Researcher: The target is a dinitrogenase iron-molybdenum cofactor biosynthesis domain-containing protein from Bacteroidales.

Target sequence: MYRIAIASSNGENVDLHFAQAASFLIYEITKDGVDFIDDRPVVLPEKEHVHNEENMDAVIELLNDCVAVFVLKIGMRSSRQLYARGLKSFEVSYPLHHIFRTLVDNLQRGKIKVL

Starting nanobody, numbered sequentially along the chain: QVQLVESGGGLVQAGDSLRLSCAASGRIDSGYATAWFRQAPGKEREFVAAILFYYFVRYYADSVRGRFTISKDNAKNTVNLRMNSLKSEDTAIYYCAAIKGTSFFLATIASEYDYWGQGTQVTVSS

Here is the predicted structure of the unmutated complex.
């Protein structure tokens, strides 16, 4: 089993750009299905407005138990920085249930890769 | 219209396991959420676990996480709650609830559920 992060405003669709996500939804993928873990806000300094691309270290720490993050869009530099820290990024525009079904099916077939 | 019937309650010792079932009379399709709530004497009804069938996404109260497992049995059209490592504080009437129309932010809130069973008693003696 493994954890993933999803940039979603409603828990139905991947609908947020990485730079603009104020929080990430965390799910644990198992052979038996999906467990919702928590909603993790990106903590910003009290008097500073910071985009995720500018606060990469904080996001990496926030998601340090995850193997992948699913977003609507992410810049190439940010994607490389996440990858260097062991966090794969995926740009998707379809509902969360497609992601979950694919990942659970892969685990049930003994495939370890996220996609 | 959905009618729900719980079964599987009983008297057990601390540390035992028990399995509750919730049978539905109507078709519960992928658009439904189904949950277990419980109410101990003198306490308010509290959330235990929920499953949103469309996503196979499960939610647990912190007090039961790792001990209880919610699942759907499609062949029997039941939602099950397997309860391991039972404690005396798990003593309560357990209710099955369902709602059509899913919002994962509302799955833990009892007042959001439209359909309720009559309850089944679980008693855990020390």
């Amino acid at each position: 089993m493994y954890r993933i992060a999803i940039a979603s405003s409603n828990g139905e669709n991947v609908d947020l750009h990485f730079a603009q996500a104020a929080s990430f939804l965390i799910y644990e993928i198992t052979k038996d299905g999906v467990d919702f873990i928590d909603d993790r806000p990106v903590v910003l300094p009290e008097k500073e407005h910071v985009h995720n691309e500018e606060n990469m270290d904080a996001v990496i720490e926030l998601l340090n138990d995850c193997v992948a993050v699913f977003v609507l869009k992410i810049g190439m530099r940010s994607s490389r920085q996440l990858y260097a820290r062991g966090l794969k990024s995926f740009e998707v525009s379809y509902p969360l249930h497609h992601i979950f079904r694919t990942l659970v099916d892969n685990l049930q077939r003994g495939k370890i890769k996220v996609l | 219209q959905v009618q729900l019937v719980e079964s599987g309650g009983g008297l057990v010792q601390a540390g035992d396991s028990l399995r509750l079932s919730c049978a539905a009379s109507g078709r519960i399709d992928s658009g439904y959420a189904t949950a277990w709530f419980r109410q101990a004497p003198g306490k308010e009804r509290e959330f235990v676990a929920a499953i949103l069938f469309y996503y196979f996404v499960r939610y647990y109260a912190d007090s039961v996480r790792g001990r209880f497992t919610i699942s759907k049995d499609n062949a029997k059209n039941t939602v099950n709650l397997r309860m391991n490592s039972l404690k005396s504080e798990d003593t309560a009437i357990y209710y099955c609830a369902a709602i059509k129309g899913t919002s994962f932010f509302l799955a833990t809130i009892a007042s959001e559920y439209d359909y309720w069973g009559q309850g089944t008693q679980v008693t855990v003696s020390s």

Modeller: All structures and outcomes here are computed, and none has been confirmed by experiment.

Researcher: Does Arg58→Tyr, in the nanobody's CDR2, make it a better predicted binder?

Modeller: No, a worse one. Arg58 forms a salt bridge with target Asp35, hydrogen-bonds to Thr30, touches Asp32 and Gly33, and pairs its backbone with Val34 and Phe36. The mutant has no reliable pose, perhaps because tyrosine lacks the charge to complement this acidic stretch.

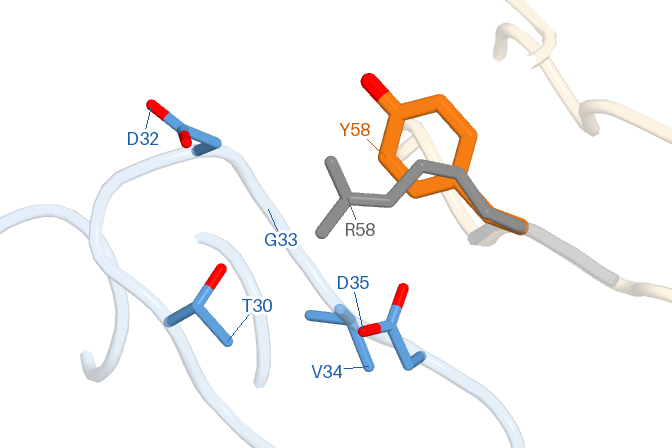
Arg58→Tyr near target Thr30, Asp32 and Asp35, with the old side chain gray, the new one orange and target residues blue. These views use one predicted model apiece and draw its polar contacts as dashes; the text follows the consensus of the predictions, so the two can differ.

Researcher: Is Arg58→Glu expected to increase affinity?

Modeller: No; a large decrease is expected, again with no dependable pose. A negative charge replaces the salt bridge donor and would probably repel target Asp32 and Asp35.

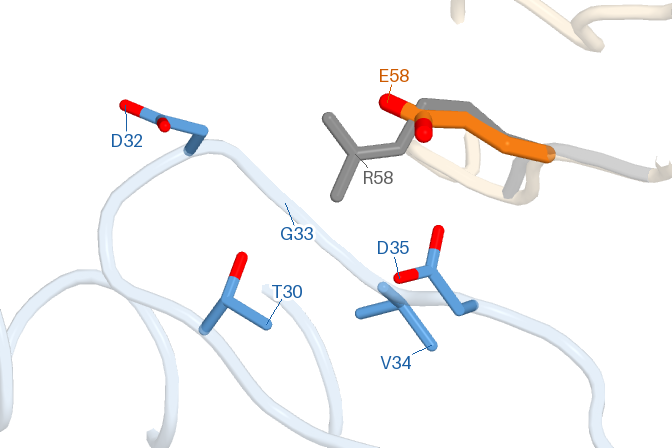
Arg58→Glu laid onto the earlier pose, near target Asp32 and Asp35.

Researcher: Is predicted binding gained or reduced with Tyr54→Trp/Tyr55→Trp/Phe105→Tyr?

Modeller: Neither; it's about unchanged. In CDR2, Trp54 keeps tyrosine's hydrogen bond and contact with His97 on the target's helix, while Trp55 loses hold of that histidine. In CDR3, Phe105 only grazes target Ser9 and Asp39, whereas Tyr105 hydrogen-bonds to Asp39. Gain and loss may cancel.

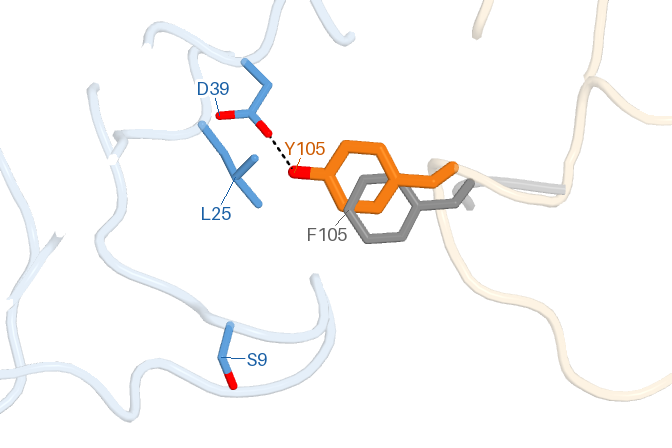
Phe105→Tyr near target Ser9, Leu25 and Asp39.

Researcher: Does Tyr55→Phe/Arg58→Leu/Phe104→Trp make a better binder in the model?

Modeller: No, a far worse one, which can't be placed with confidence. In the template, Tyr55 meets target His97 and CDR3's Phe104 lies against Gly11. Losing Arg58's salt bridge is the likeliest cause, though the other replacements may contribute.

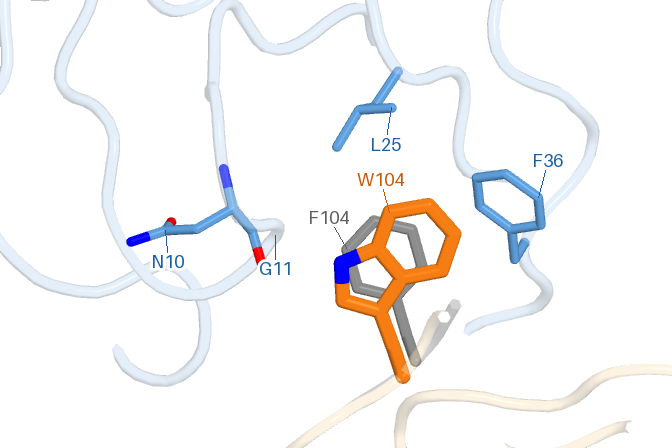
Phe104→Trp laid onto the earlier pose, near target Asn10, Gly11 and Phe36.

Researcher: Is Tyr55→Ala/Gly101→Ser/Thr108→Met expected to increase affinity?

Modeller: Yes, an increase is expected, and this mutant becomes the template. Where Tyr55 touched target His97, Ala55 sits against Phe100. Binder Tyr54 now reaches target Arg101, Tyr59 reaches Tyr27, and Arg58 trades its Thr30 hydrogen bond for one to Asp32's backbone. Binder positions 101 and 108, in CDR3, make no lasting target contact before or after. The small alanine may let CDR2 settle differently, but the credit belongs to the set.

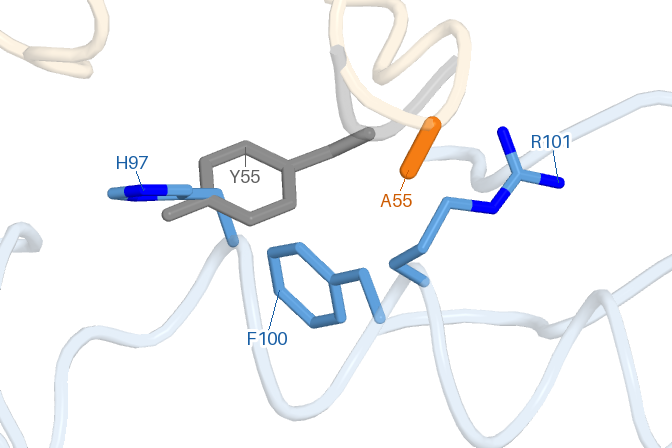
Tyr55→Ala near target His97, Phe100 and Arg101, with the old binder laid onto the new pose.

Researcher: Is predicted binding gained or reduced with Tyr54→Lys/Val57→Thr/Phe105→Gly?

Modeller: Reduced. Lys54 keeps target His97 but loses Arg101, a like charge. Thr57 retains valine's contacts with target Val34 and Phe100 and adds Tyr27, but brings a hydroxyl into largely nonpolar surroundings. Gly105 gives up phenylalanine's contact with target Asn10. Any of these could be responsible.

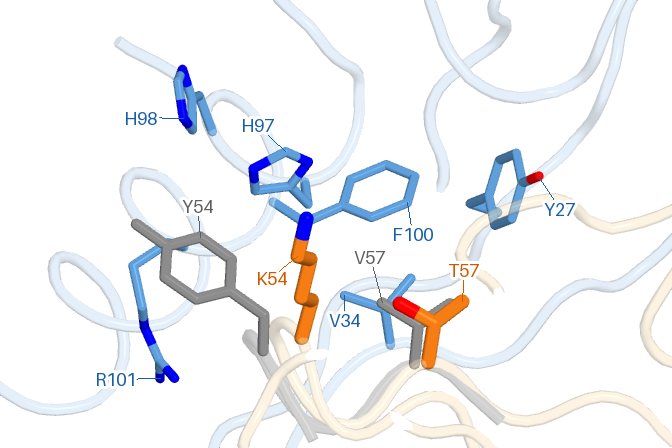
Val57→Thr and Tyr54→Lys near target Tyr27, Val34, His97, Phe100 and Arg101.

Researcher: Does Tyr54→Leu make a better predicted binder?

Modeller: No, it's about the same. Leucine keeps target His97 and loses Arg101, while binder Arg58 regains Thr30 and Phe104 picks up Leu25. An aromatic ring seems dispensable at 54.

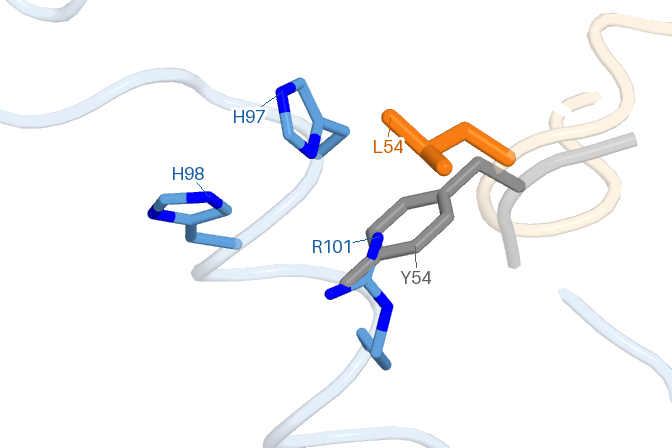
Tyr54→Leu near target His97, His98 and Arg101.

Researcher: Is Ala55→Ser expected to increase affinity?

Modeller: No; a decrease is expected. Alanine rests on target Phe100, but serine only brushes it and His97. Binder Phe56 gains contact with target Arg101, yet Tyr54 loses it, Tyr59 leaves Tyr27, and Arg58 loses its bond to Asp32's backbone. A hydroxyl probably suits the Phe100 ring less than a bare methyl does.

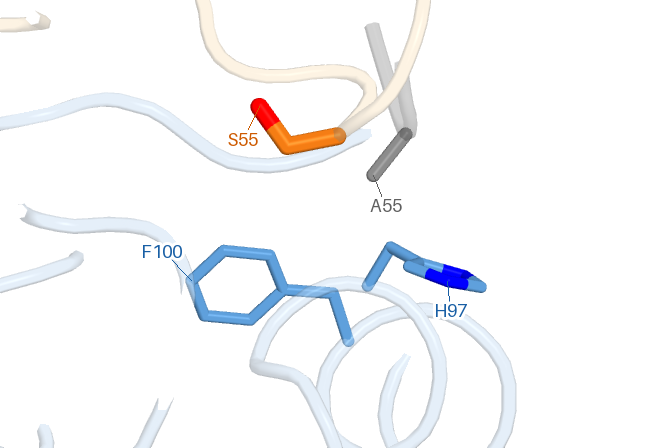
Ala55→Ser near target His97 and Phe100, with the old binder laid onto the new pose.

Researcher: Is predicted binding gained or reduced with Ala55→Gln/Arg58→Tyr/Phe104→Tyr?

Modeller: Greatly reduced, with no trustworthy pose. The mutant alters the residues facing target Phe100, Asp35, and Gly11 and Phe36, respectively. Arg58→Tyr was already harmful alone, so this says little about the other replacements.

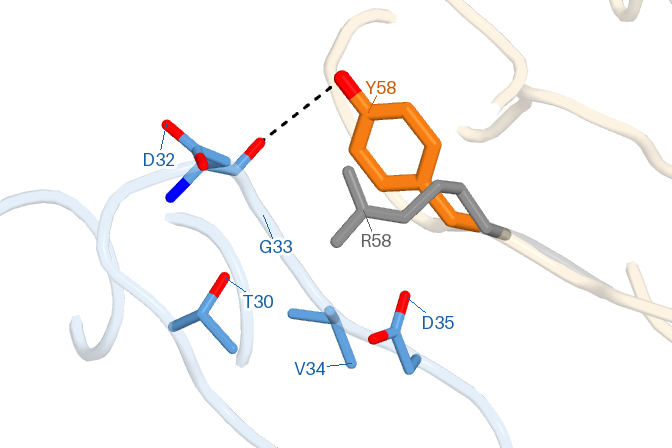
Arg58→Tyr near target Asp32, Val34 and Asp35.

Researcher: Does Val57→Arg/Thr102→Ser/Ser103→Ala make a better binder in the model?

Modeller: No, a much worse one, and its placement is uncertain. Val57 fits against target Val34 and Phe100, where a long, charged arginine would probably be awkward. In the template's CDR3, however, Thr102 skims target His97 and Ser103 contacts Glu12, so the cause isn't isolated.

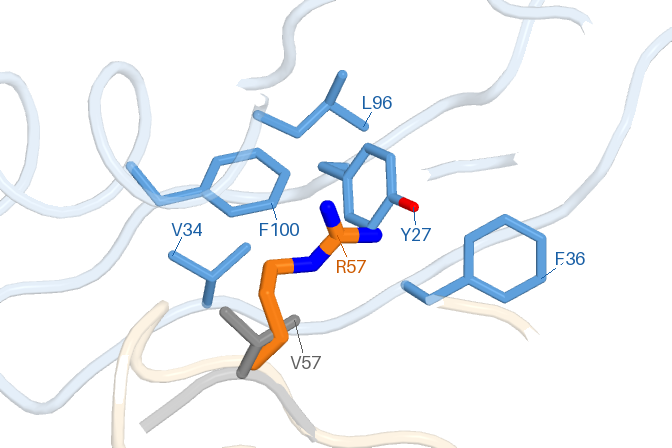
Val57→Arg laid onto the earlier pose, near target Tyr27, Val34, Phe36 and Phe100.

Researcher: Is Tyr59→Arg, in CDR2, expected to increase affinity?

Modeller: No; a decrease is expected. Tyr59 lies against target Tyr27 and Phe36 and hydrogen-bonds to Tyr27. Arginine keeps only Phe36. Binder Phe104 and Phe105 pick up target Tyr27 and Leu25, respectively, but that apparently doesn't replace a ring nestled among aromatic neighbours.

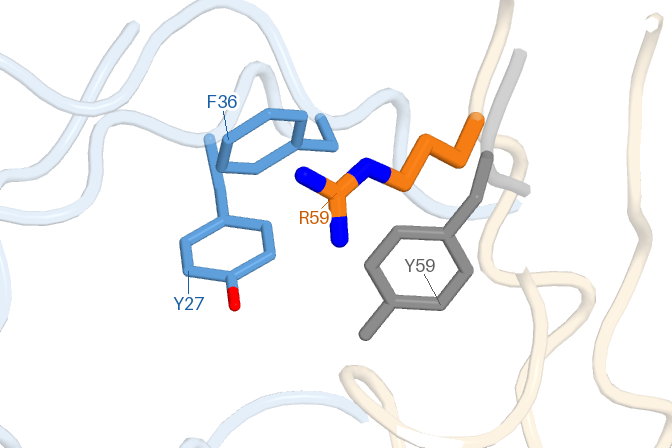
Tyr59→Arg near target Tyr27 and Phe36.

Researcher: Is predicted binding gained or reduced with Arg58→Tyr alone on the current template?

Modeller: Sharply reduced, and no convincing pose emerges. Here Arg58 bonds to the backbone of target Asp32 and still forms the Asp35 salt bridge. Tyrosine could in principle keep the backbone pairing with Val34 and Phe36, so the arginine side chain itself seems to matter.

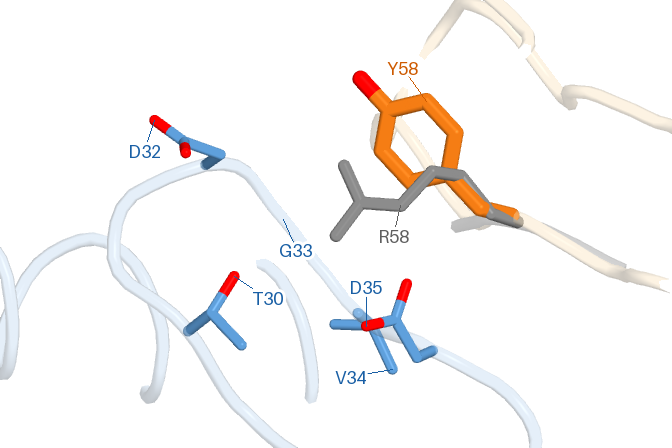
Arg58→Tyr near target Asp32, Gly33 and Asp35.

Researcher: Does Phe104→Pro make a better predicted binder?

Modeller: Yes, it does, and this mutant becomes the template. Phe104 touches target Gly11 and Phe36, while proline keeps only Gly11, so the contacts don't explain the gain. Proline restricts the backbone and might hold CDR3 in a shape that suits the target's loop.

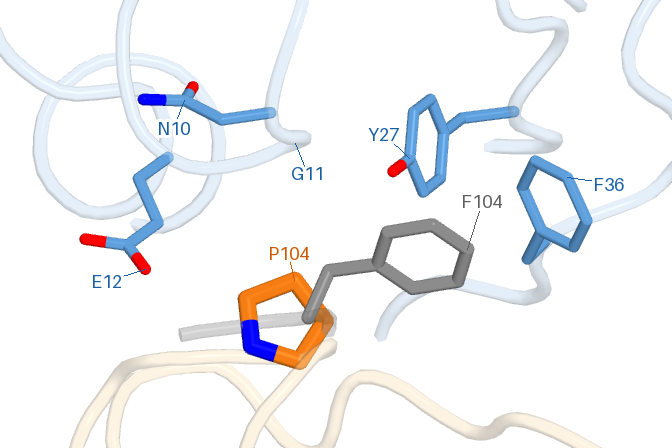
Phe104→Pro near target Asn10, Gly11, Glu12 and Phe36.

Researcher: Is Ala33→Ser, in the binder's CDR1, expected to increase affinity?

Modeller: No; a large decrease is expected, although neither residue has a steady contact with the target. Binder Tyr59 stops resting on target Tyr27, while Ser103 gains a backbone hydrogen bond with Glu12 and Phe105 meets Leu25. Those shifts hardly account for so large a drop; the alanine may help support the binding loops.

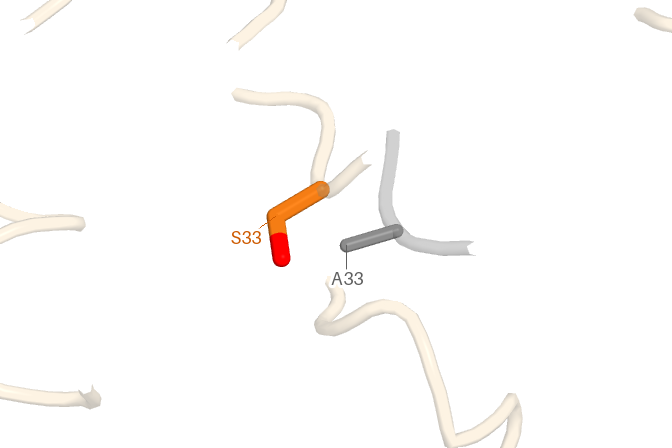
Ala33→Ser, with no target residue close enough to be drawn.

Researcher: Is predicted binding gained or reduced with Tyr54→Ile/Leu106→Val/Asp114→Ala?

Modeller: Neither; it's essentially unchanged. Tyr54 now touches target His97 and Phe100 and has a backbone hydrogen bond with Arg101. Isoleucine keeps only His97, which again suggests a tolerant position. CDR3 positions 106 and 114 don't engage the target in either form.

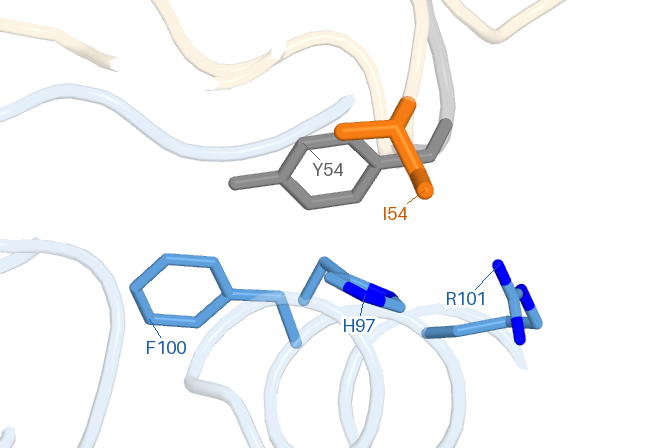
Tyr54→Ile near target His97, Phe100 and Arg101.

Researcher: Does Thr34→Met, in the binder's CDR1, make a better binder in the model?

Modeller: No, a worse one. Neither side chain holds a target contact, so the interface offers no explanation. The longer methionine may disturb the nanobody's own packing.

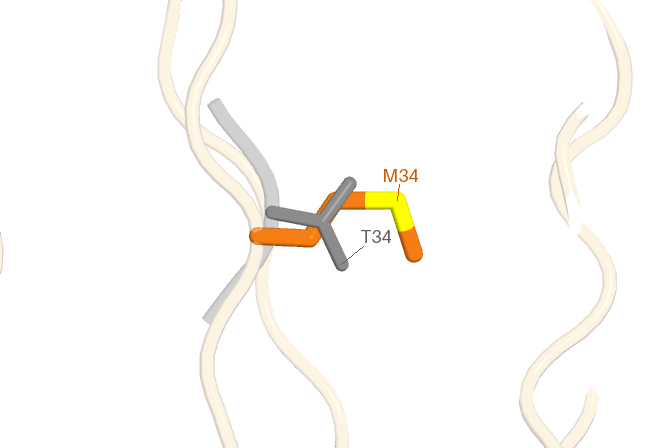
Thr34→Met, with no target residue near enough to be shown.

Researcher: Is Thr34→Met/Phe56→Asn/Leu106→Val expected to increase affinity?

Modeller: No; essentially no change is expected. In CDR2, Asn56 keeps phenylalanine's backbone pairing with target Val34 and adds a hydrogen bond to Asp32's backbone. Binder positions 34 and 106 still make no steady target contact. Since Thr34→Met alone is unfavorable, something appears to compensate, possibly the new bond, though Leu106→Val can't be excluded.

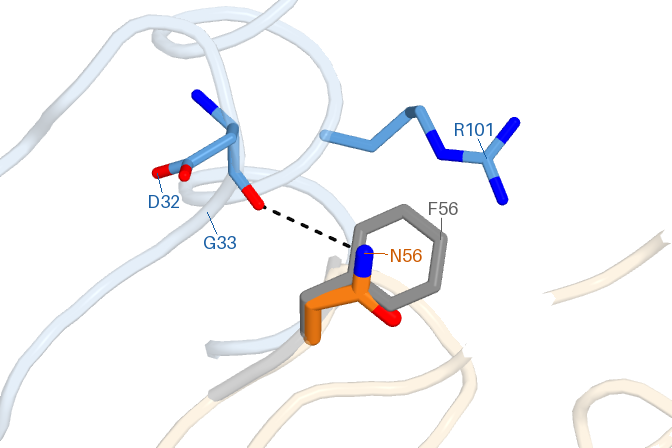
Phe56→Asn near target Asp32, Gly33 and Arg101.

Researcher: Which design is best overall?

Modeller: The template carrying Tyr55→Ala/Gly101→Ser/Phe104→Pro/Thr108→Met. It is predicted to bind far better than the starting nanobody, with moderate confidence in the modelled interface.

Final sequence: QVQLVESGGGLVQAGDSLRLSCAASGRIDSGYATAWFRQAPGKEREFVAAILFYAFVRYYADSVRGRFTISKDNAKNTVNLRMNSLKSEDTAIYYCAAIKSTSPFLAMIASEYDYWGQGTQVTVSS

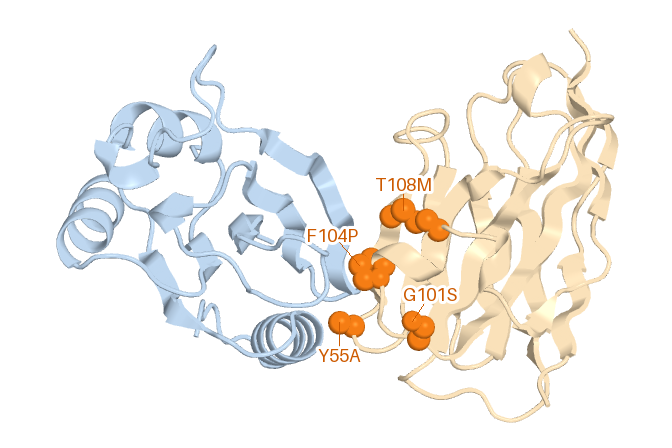
The whole final complex, with the target pale blue, the binder pale orange and side chains that differ from the start as orange spheres.

Researcher: What does this target want from a binder?

Modeller: The predictions favor a CDR2 that pairs its backbone, through positions 56 and 58, with the target's strand at Val34 and Phe36. They favor arginine at 58 opposite Asp35, and tyrosine at 59 against Tyr27 and Phe36. Small nonpolar side chains seem to suit target Phe100: alanine at 55 and valine at 57, though the evidence at 57 comes only from combined replacements. Position 54, beside target His97, accepts aromatic or aliphatic residues. In CDR3, the favored design has proline at 104 against target Gly11, with Ser103 hydrogen-bonding to Glu12.

The predictions argue against replacing Arg58, putting serine at 55 or arginine at 59, and probably against polar or charged residues at 57. They also favor keeping the binder's Ala33 and Thr34, where single replacements weaken modelled binding without steadily touching the target.